Scientist: A proline stands out at this site, with a glycine right behind it in a loop beside short helices. The target is a helix-hairpin-helix domain-containing protein from Verrucomicrobiaceae, and the binder is a nanobody.

Target sequence: MIVTGESALYHRQPAEQAGPGRIDINFGSQQELESLPGIGPVLAKAIMAARPFSSVEDLVRVRGVGSTQVEKLRPLIKAGRGRRSVDLR

Starting nanobody: EVQLVESGGGLVQAGGSLRLSCAASGRTSSILFIGWFRQAPGKERTFVARILGRGGSTYYADSVKGRFTISRDNAKNTVYLQMNSLKPEDTAIYYCAALDLRYGTGEFHYWGQGTQVTVSS

This is the structural model for those sequences.
Amino acid sequence: MIVTGESALYHRQPAEQAGPGRIDINFGSQQELESLPGIGPVLAKAIMAARPFSSVEDLVRVRGVGSTQVEKLRPLIKAGRGRRSVDLR
Amino acid sequence: EVQLVESGGGLVQAGGSLRLSCAASGRTSSILFIGWFRQAPGKERTFVARILGRGGSTYYADSVKGRFTISRDNAKNTVYLQMNSLKPEDTAIYYCAALDLRYGTGEFHYWGQGTQVTVSS
């Protein structure tokens, strides 16, 4: 979707190095989140409840997710941006 | 190690359909994604579609959305790419690829040999 006046070329991010190999922590399904190492159903639900995240580092806000875990997850995740979303769908 | 073997490529007329198969074997329990990439003559390899290794969640390149469907059969450890409404621009070598969590990267690590798809007008 094109948002007039607010779109910029950098919102269409260059293909991240992993591209299709990353799970979006803001928009990924519970099933996708549970596929991440160390993320079970409880943590996946906690991540969804804490959305949105401004960066992958912001995951440390979730109880049970520490900075060591975030570093392990970093190559497998991204934090989609450009739109505020309500995590209801 | 994980081995990936593609099959199902061939020659088909525009508007036709083709189903590719990717049989995965070896140590597959840690595979996060299995997917398809393609490389047209003289072009770089590009993403087509991927599915969670455990099934369910799929993701498609815009150029194939609505025409291609990725699916898997867990019992056969096989991923399928159903390609409908084929166009000449879909002509390429199609590669199956897998991303393994054990490597800790967001890169697809295992690749098949490729299968040729040619769409004639």
């Amino acid at each position: 979707m094109i948002v007039t006046g607010e779109s910029a070329l950098y919102h269409r991010q260059p293909a991240e190095q992993a591209g299709p190999g990353r799970i979006d922590i803001n928009f990924g399904s519970q099933q996708e989140l549970e596929s991440l190492p160390g993320i079970g159903p409880v943590l996946a639900k906690a991540i969804m409840a804490a959305r949105p995240f401004s960066s992958v580092e912001d995951l440390v806000r979730v109880r049970g997710v520490g900075s060591t875990q975030v570093e392990k997850l970093r190559p497998l995740i991204k934090a989609g941006r450009g739109r505020r979303s309500v995590d209801l769908r | 190690e994980v081995q990936l073997v593609e099959s199902g490529g061939g020659l088909v007329q525009a508007g036709g359909s083709l189903r590719l198969s990717c049989a995965a074997s070896g140590r597959t329990s840690s595979i996060l994604f299995i997917g398809w990439f393609r490389q047209a003559p003289g072009k770089e390899r590009t993403f087509v579609a991927r599915i969670l290794g455990r099934g369910g969640s799929t993701y498609y390149a815009d150029s194939v959305k609505g025409r291609f469907t990725i699916s898997r059969d867990n019992a056969k450890n096989t991923v399928y790419l159903q390609m409908n409404s084929l166009k000449p621009e879909d002509t390429a070598i199609y590669y199956c690829a897998a991303l393994d969590l054990r490597y800790g990267t967001g890169e697809f690590h295992y690749w098949g040999q490729g299968t040729q798809v040619t769409v004639s007008s």

Counting sequentially along each chain, with no antibody numbering scheme, that proline is the target's P20. What surrounds it?

Colleague: The binder's F33, F47 and F108 gather around P20, while its R50 hydrogen-bonds to the P20 backbone and forms a salt bridge with the target's E32. CDR2 lies along the target's Q31 and E32, and CDR3 reaches its L76. All structures and outcomes here are computed, with effects judged by comparing modelled interfaces, and nothing is measured.

Scientist: Mutations are all in the binder, each design built on the best so far, the baseline. What does T105D do? That CDR3 threonine only grazes the target's P75.

Colleague: The design ranks better and becomes the baseline. The pose shifts, but aspartate also only grazes P75, so the contacts don't explain the gain.

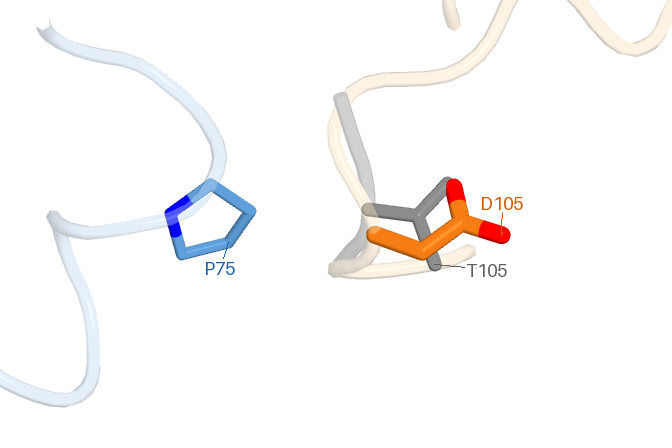
T105D near the target's P75, with the old binder laid onto the new pose, the old side chain gray, the new one orange and target residues blue. Dashes in these pictures mark polar contacts in a single prediction; the text goes by what most predictions agree on, which may be fewer bonds.

Scientist: And Y59S in CDR2, where the tyrosine has no consistent contact with the target?

Colleague: Computed binding goes up, and we keep the mutation. Serine makes no lasting contact either, but the binder repositions and its R50 gains a hydrogen bond to the backbone of the target's R22. The benefit may be indirect, through a better seating of that arginine.

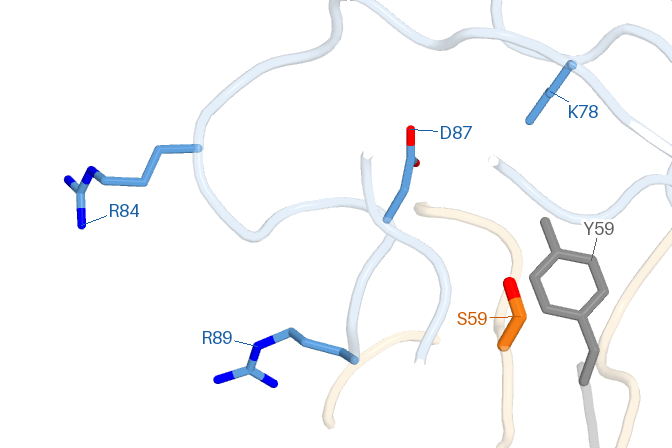
Y59S with the target's K78, R84, D87 and R89.

Scientist: L52, also in CDR2, rests against the target's Q31 and E32. How does L52F fare?

Colleague: It ranks far worse. Phenylalanine touches the same residues, but the pose moves, and R50 loses its bond to the R22 backbone and its salt bridge with E32. The rigid ring probably needs more room than this helix surface offers.

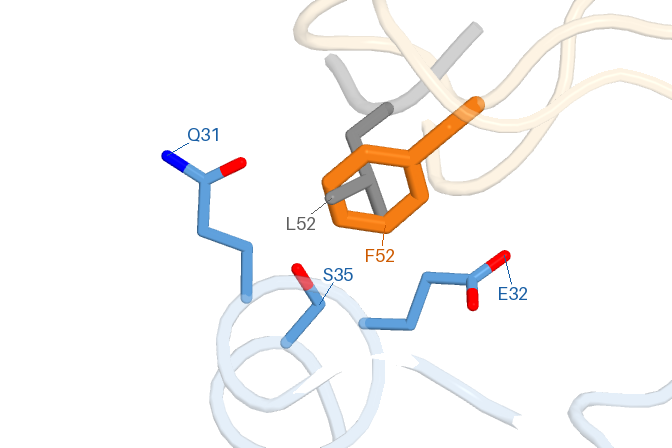
L52F with the target's Q31, E32 and S35.

Scientist: What about L52Y, at that same leucine, together with G104L, at a CDR3 glycine that brushes the target's P75?

Colleague: Computed binding goes down sharply, and the binder can't be placed reliably. Tyrosine may repeat the trouble with phenylalanine, but G104L could contribute too.

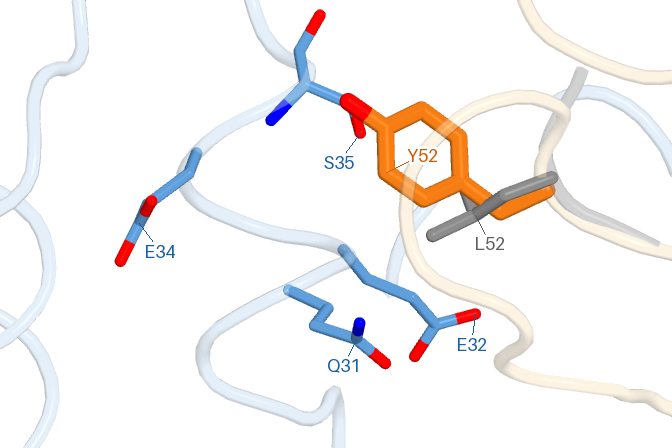
L52Y overlaid on the baseline pose, with the target's Q31, E32, E34 and S35.

Scientist: Suppose that glycine by P75 changes alone, as G104Y?

Colleague: That is predicted to be harmful. The pose shifts, and tyrosine only skims the target's P37 and P75. It may cost the loop some of glycine's freedom while burying too little surface to compensate.

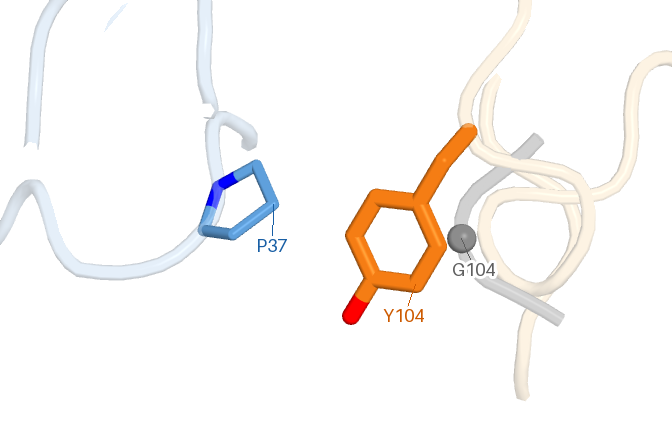
G104Y with the target's P37.

Scientist: Take G56D with D105T. G56 in CDR2 lightly touches the target's Q31, and D105 its P75.

Colleague: The pair ranks far worse, with no dependable pose. D105T undoes an earlier gain, and G56D may put a negative charge uncomfortably near the target's E32. We can't divide the loss between them.

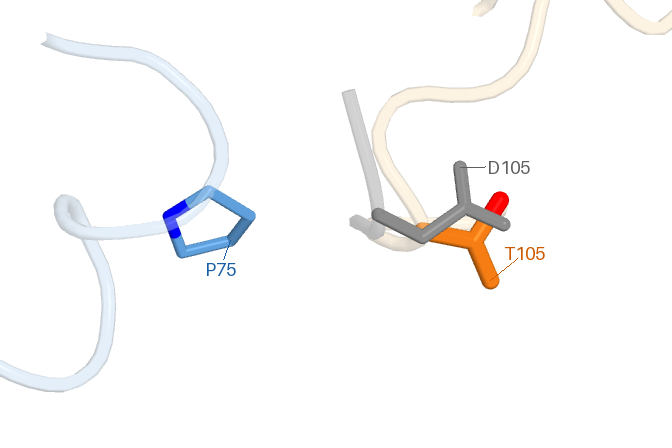
D105T overlaid on the baseline pose, with the target's P75.

Scientist: How about L101W with E107T, both in CDR3? L101 lies against the target's P37 and L76, while E107 has no regular partner.

Colleague: Computed binding goes down. Tryptophan keeps the leucine's contacts, and threonine finds none that persist. The binder's L32 now reaches L76 and its F33 reaches R22, but R50 loses its bond to the R22 backbone. Perhaps the added packing disturbs the fit there, though neither mutation is isolated.

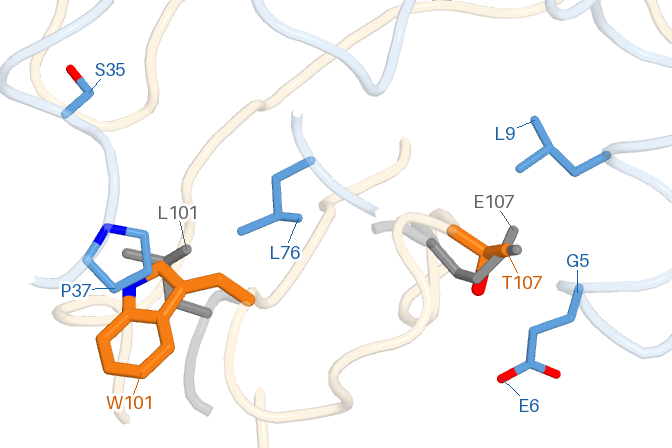
L101W and E107T with the target's G5, E6, L9, S35, P37 and L76.

Scientist: Does a charge matter at position 59? S59D replaces a serine with no stable target contact.

Colleague: It is predicted to be harmless, ranking about the same, so the baseline stays. Aspartate finds no stable partner either, which likely explains why the charge matters so little.

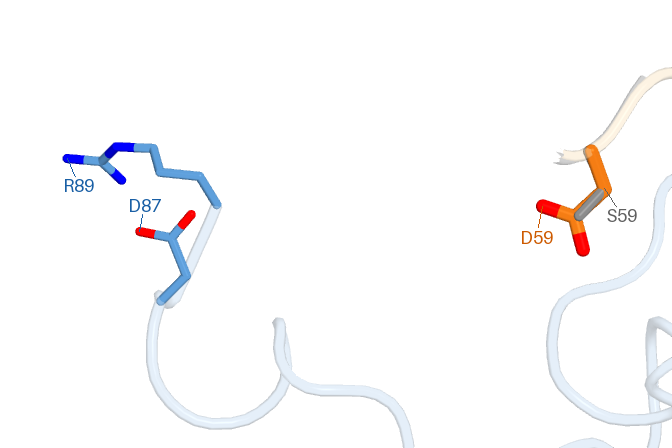
S59D with the target's D87 and R89.

Scientist: Then S57T with S59Y? S57 in CDR2 hydrogen-bonds to the target's S29 and E32 and leans on E32, while S59 is unengaged.

Colleague: The ranking is essentially unchanged, and neither is kept. Threonine bonds to S29 and Q31, also reaches Q31 through its backbone, and nestles against S29 and E32. Tyrosine stays unengaged. Since removing it helped earlier, the mutations might offset each other, but that is a guess.

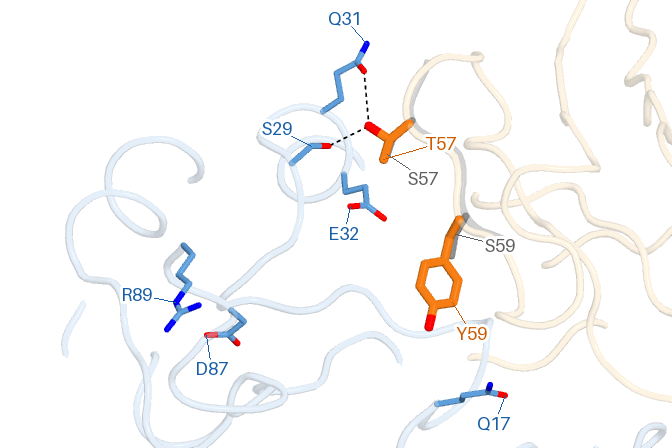
S57T and S59Y with the target's Q17, S29, Q31, E32, D87 and R89.

Scientist: G106 in CDR3 just brushes the target's G21, P75 and L76. What happens with G106L?

Colleague: It is predicted to be very harmful, leaving no trustworthy pose. Light contact needn't mean spare room: this glycine may sit too close to the target for a bulky side chain.

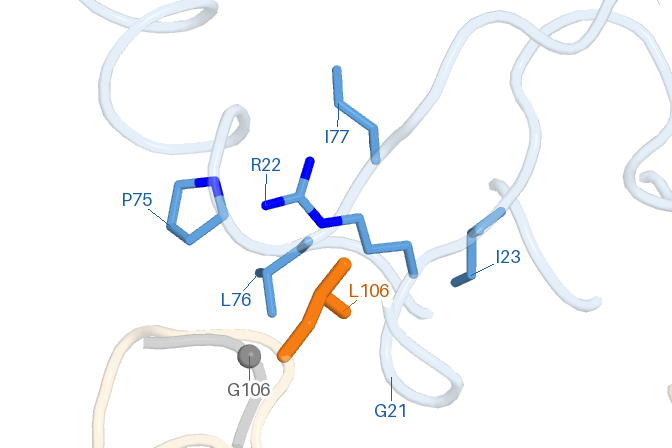
G106L overlaid on the baseline pose, with the target's G21, R22, I23, P75, L76 and I77.

Scientist: And a flat ring in place of that glycine, G106F?

Colleague: That also ranks far worse, and the placement is again uncertain. Branched and aromatic replacements fare alike, suggesting either a tight space or a backbone turn that needs glycine.

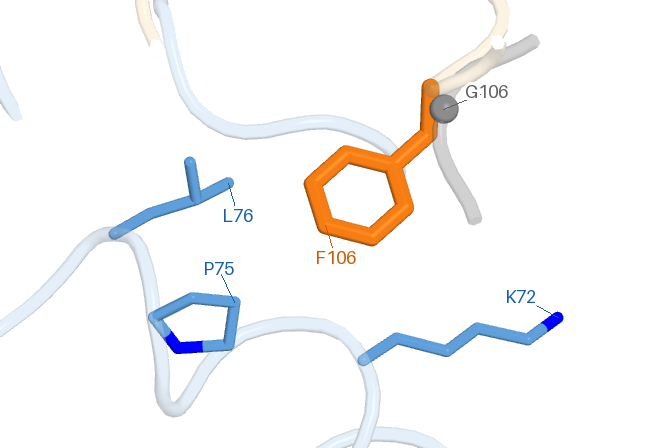
G106F with the target's K72, P75 and L76.

Scientist: What of R50Y? In the baseline, this CDR2 arginine bonds to the backbone of the target's P20 and R22 and pairs with its E32.

Colleague: Computed binding drops steeply, and no convincing pose emerges. Arginine carries a positive charge and a spread of hydrogen-bond donors well suited to backbone carbonyls. Tyrosine's hydroxyl presumably can't stand in for that.

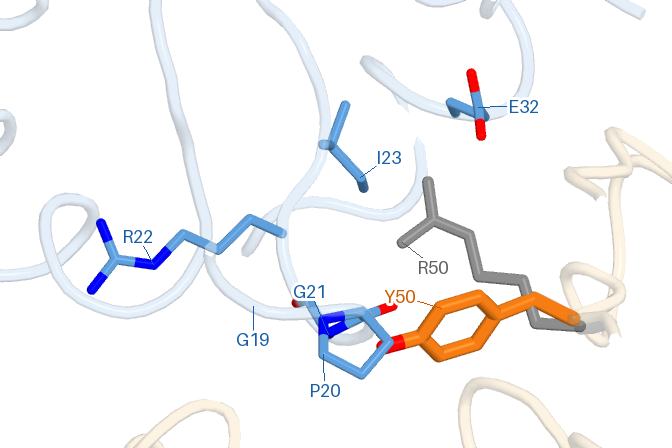
R50Y overlaid on the baseline pose, with the target's G19 to I23 and E32.

Scientist: Asparagine donates hydrogen bonds too. How does R50N do among those same partners?

Colleague: It ranks far worse as well, without a settled pose. Asparagine is neutral and probably too short to reach the loop. Polarity alone doesn't seem to be enough.

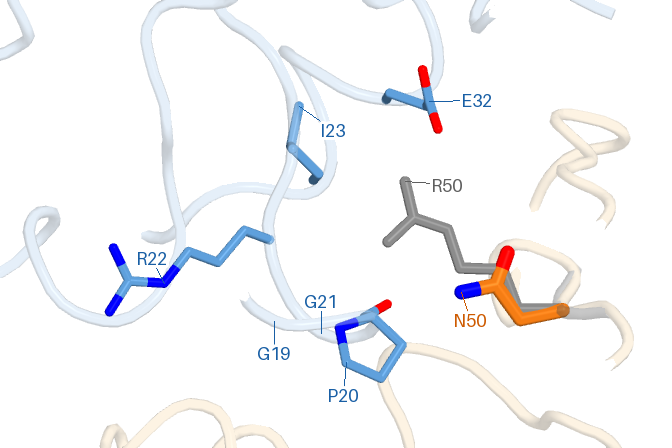
R50N overlaid on the baseline pose, with the target's G19 to I23 and E32.

Scientist: In CDR1, the baseline's F33 covers the target's G21 and I23. What does F33G do?

Colleague: Computed binding goes down a long way, and the binder has no reliable position. The target's glycine lets a flat ring lie close to the backbone, so removing the ring likely leaves a hollow in the middle of the interface.

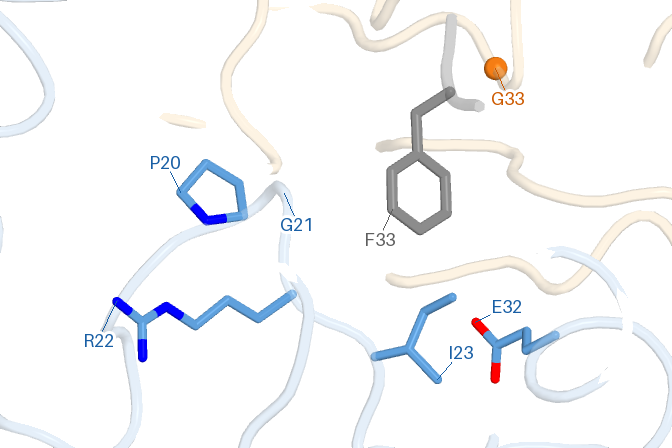
F33G overlaid on the baseline pose, with the target's P20 to I23 and E32.

Scientist: And E107I, at the CDR3 glutamate with no regular partner?

Colleague: It is predicted to be neutral, and isn't carried forward. The pose shifts, but isoleucine has no consistent contact either, so this side chain seems to contribute little.

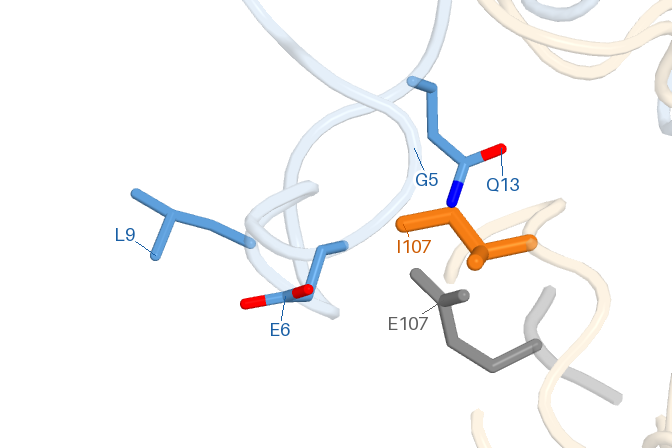
E107I with the target's G5, E6, L9 and Q13.

Scientist: What about F33W with G56N? F33 lies on the target's G21 and I23, and G56 grazes its Q31.

Colleague: This design ranks better and becomes the baseline. Tryptophan keeps the packing, extends it to E32 and hydrogen-bonds to the G21 backbone, as its ring NH allows. The backbones of N56 and S57 gain bonds to Q31, while R50 loses its salt bridge with E32. The new bonds plausibly outweigh that loss, but neither mutation can take the credit alone.

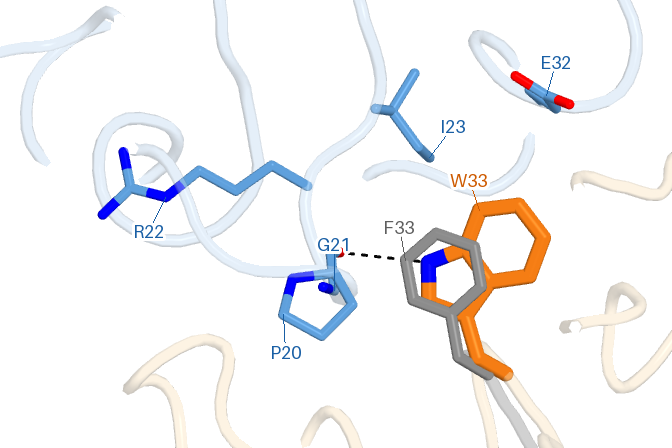
F33W with the target's P20 to I23 and E32.

Scientist: Which design is best overall?

Colleague: That one, carrying F33W, G56N, Y59S and T105D. It ranks far better than the start, and its predicted interface is confident.

Final nanobody: EVQLVESGGGLVQAGGSLRLSCAASGRTSSILWIGWFRQAPGKERTFVARILGRGNSTSYADSVKGRFTISRDNAKNTVYLQMNSLKPEDTAIYYCAALDLRYGDGEFHYWGQGTQVTVSS

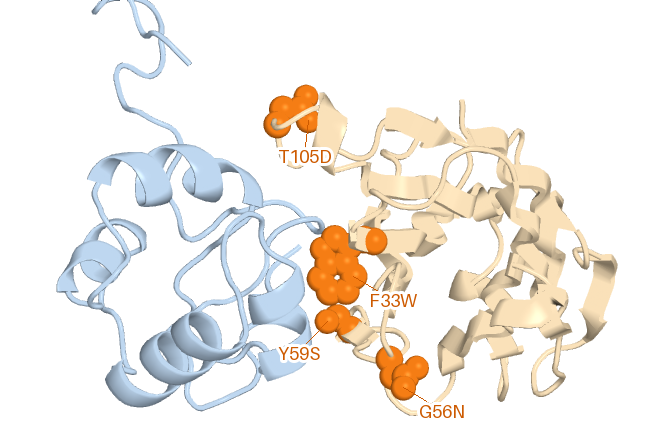
The final complex, with the target pale blue, the binder pale orange and side chains that differ from the start as orange spheres.

Scientist: So what does this target want from a binder?

Colleague: The predictions favor a close grip on its loop from P20 to I23. That means a large aromatic at binder position 33 and arginine at 50, whose backbone bonds persist in the best design even without the salt bridge. The binder's F37, F47 and F108 surround P20, L99 meets G21, and L32 meets I23 and S35, though none of those was varied.

Along the target's Q31 and E32, they favor leucine at binder position 52 and compact polar residues at 56 and 57, with backbones bonding to Q31. Leucine at 101 serves against the target's L76. Away from the main contacts, a small residue at 59 and aspartate at 105 are favored, while 107 appears tolerant. They argue against aromatics at 52, bulk in place of the glycines at 104 and 106, and giving up either the ring at 33 or the arginine at 50.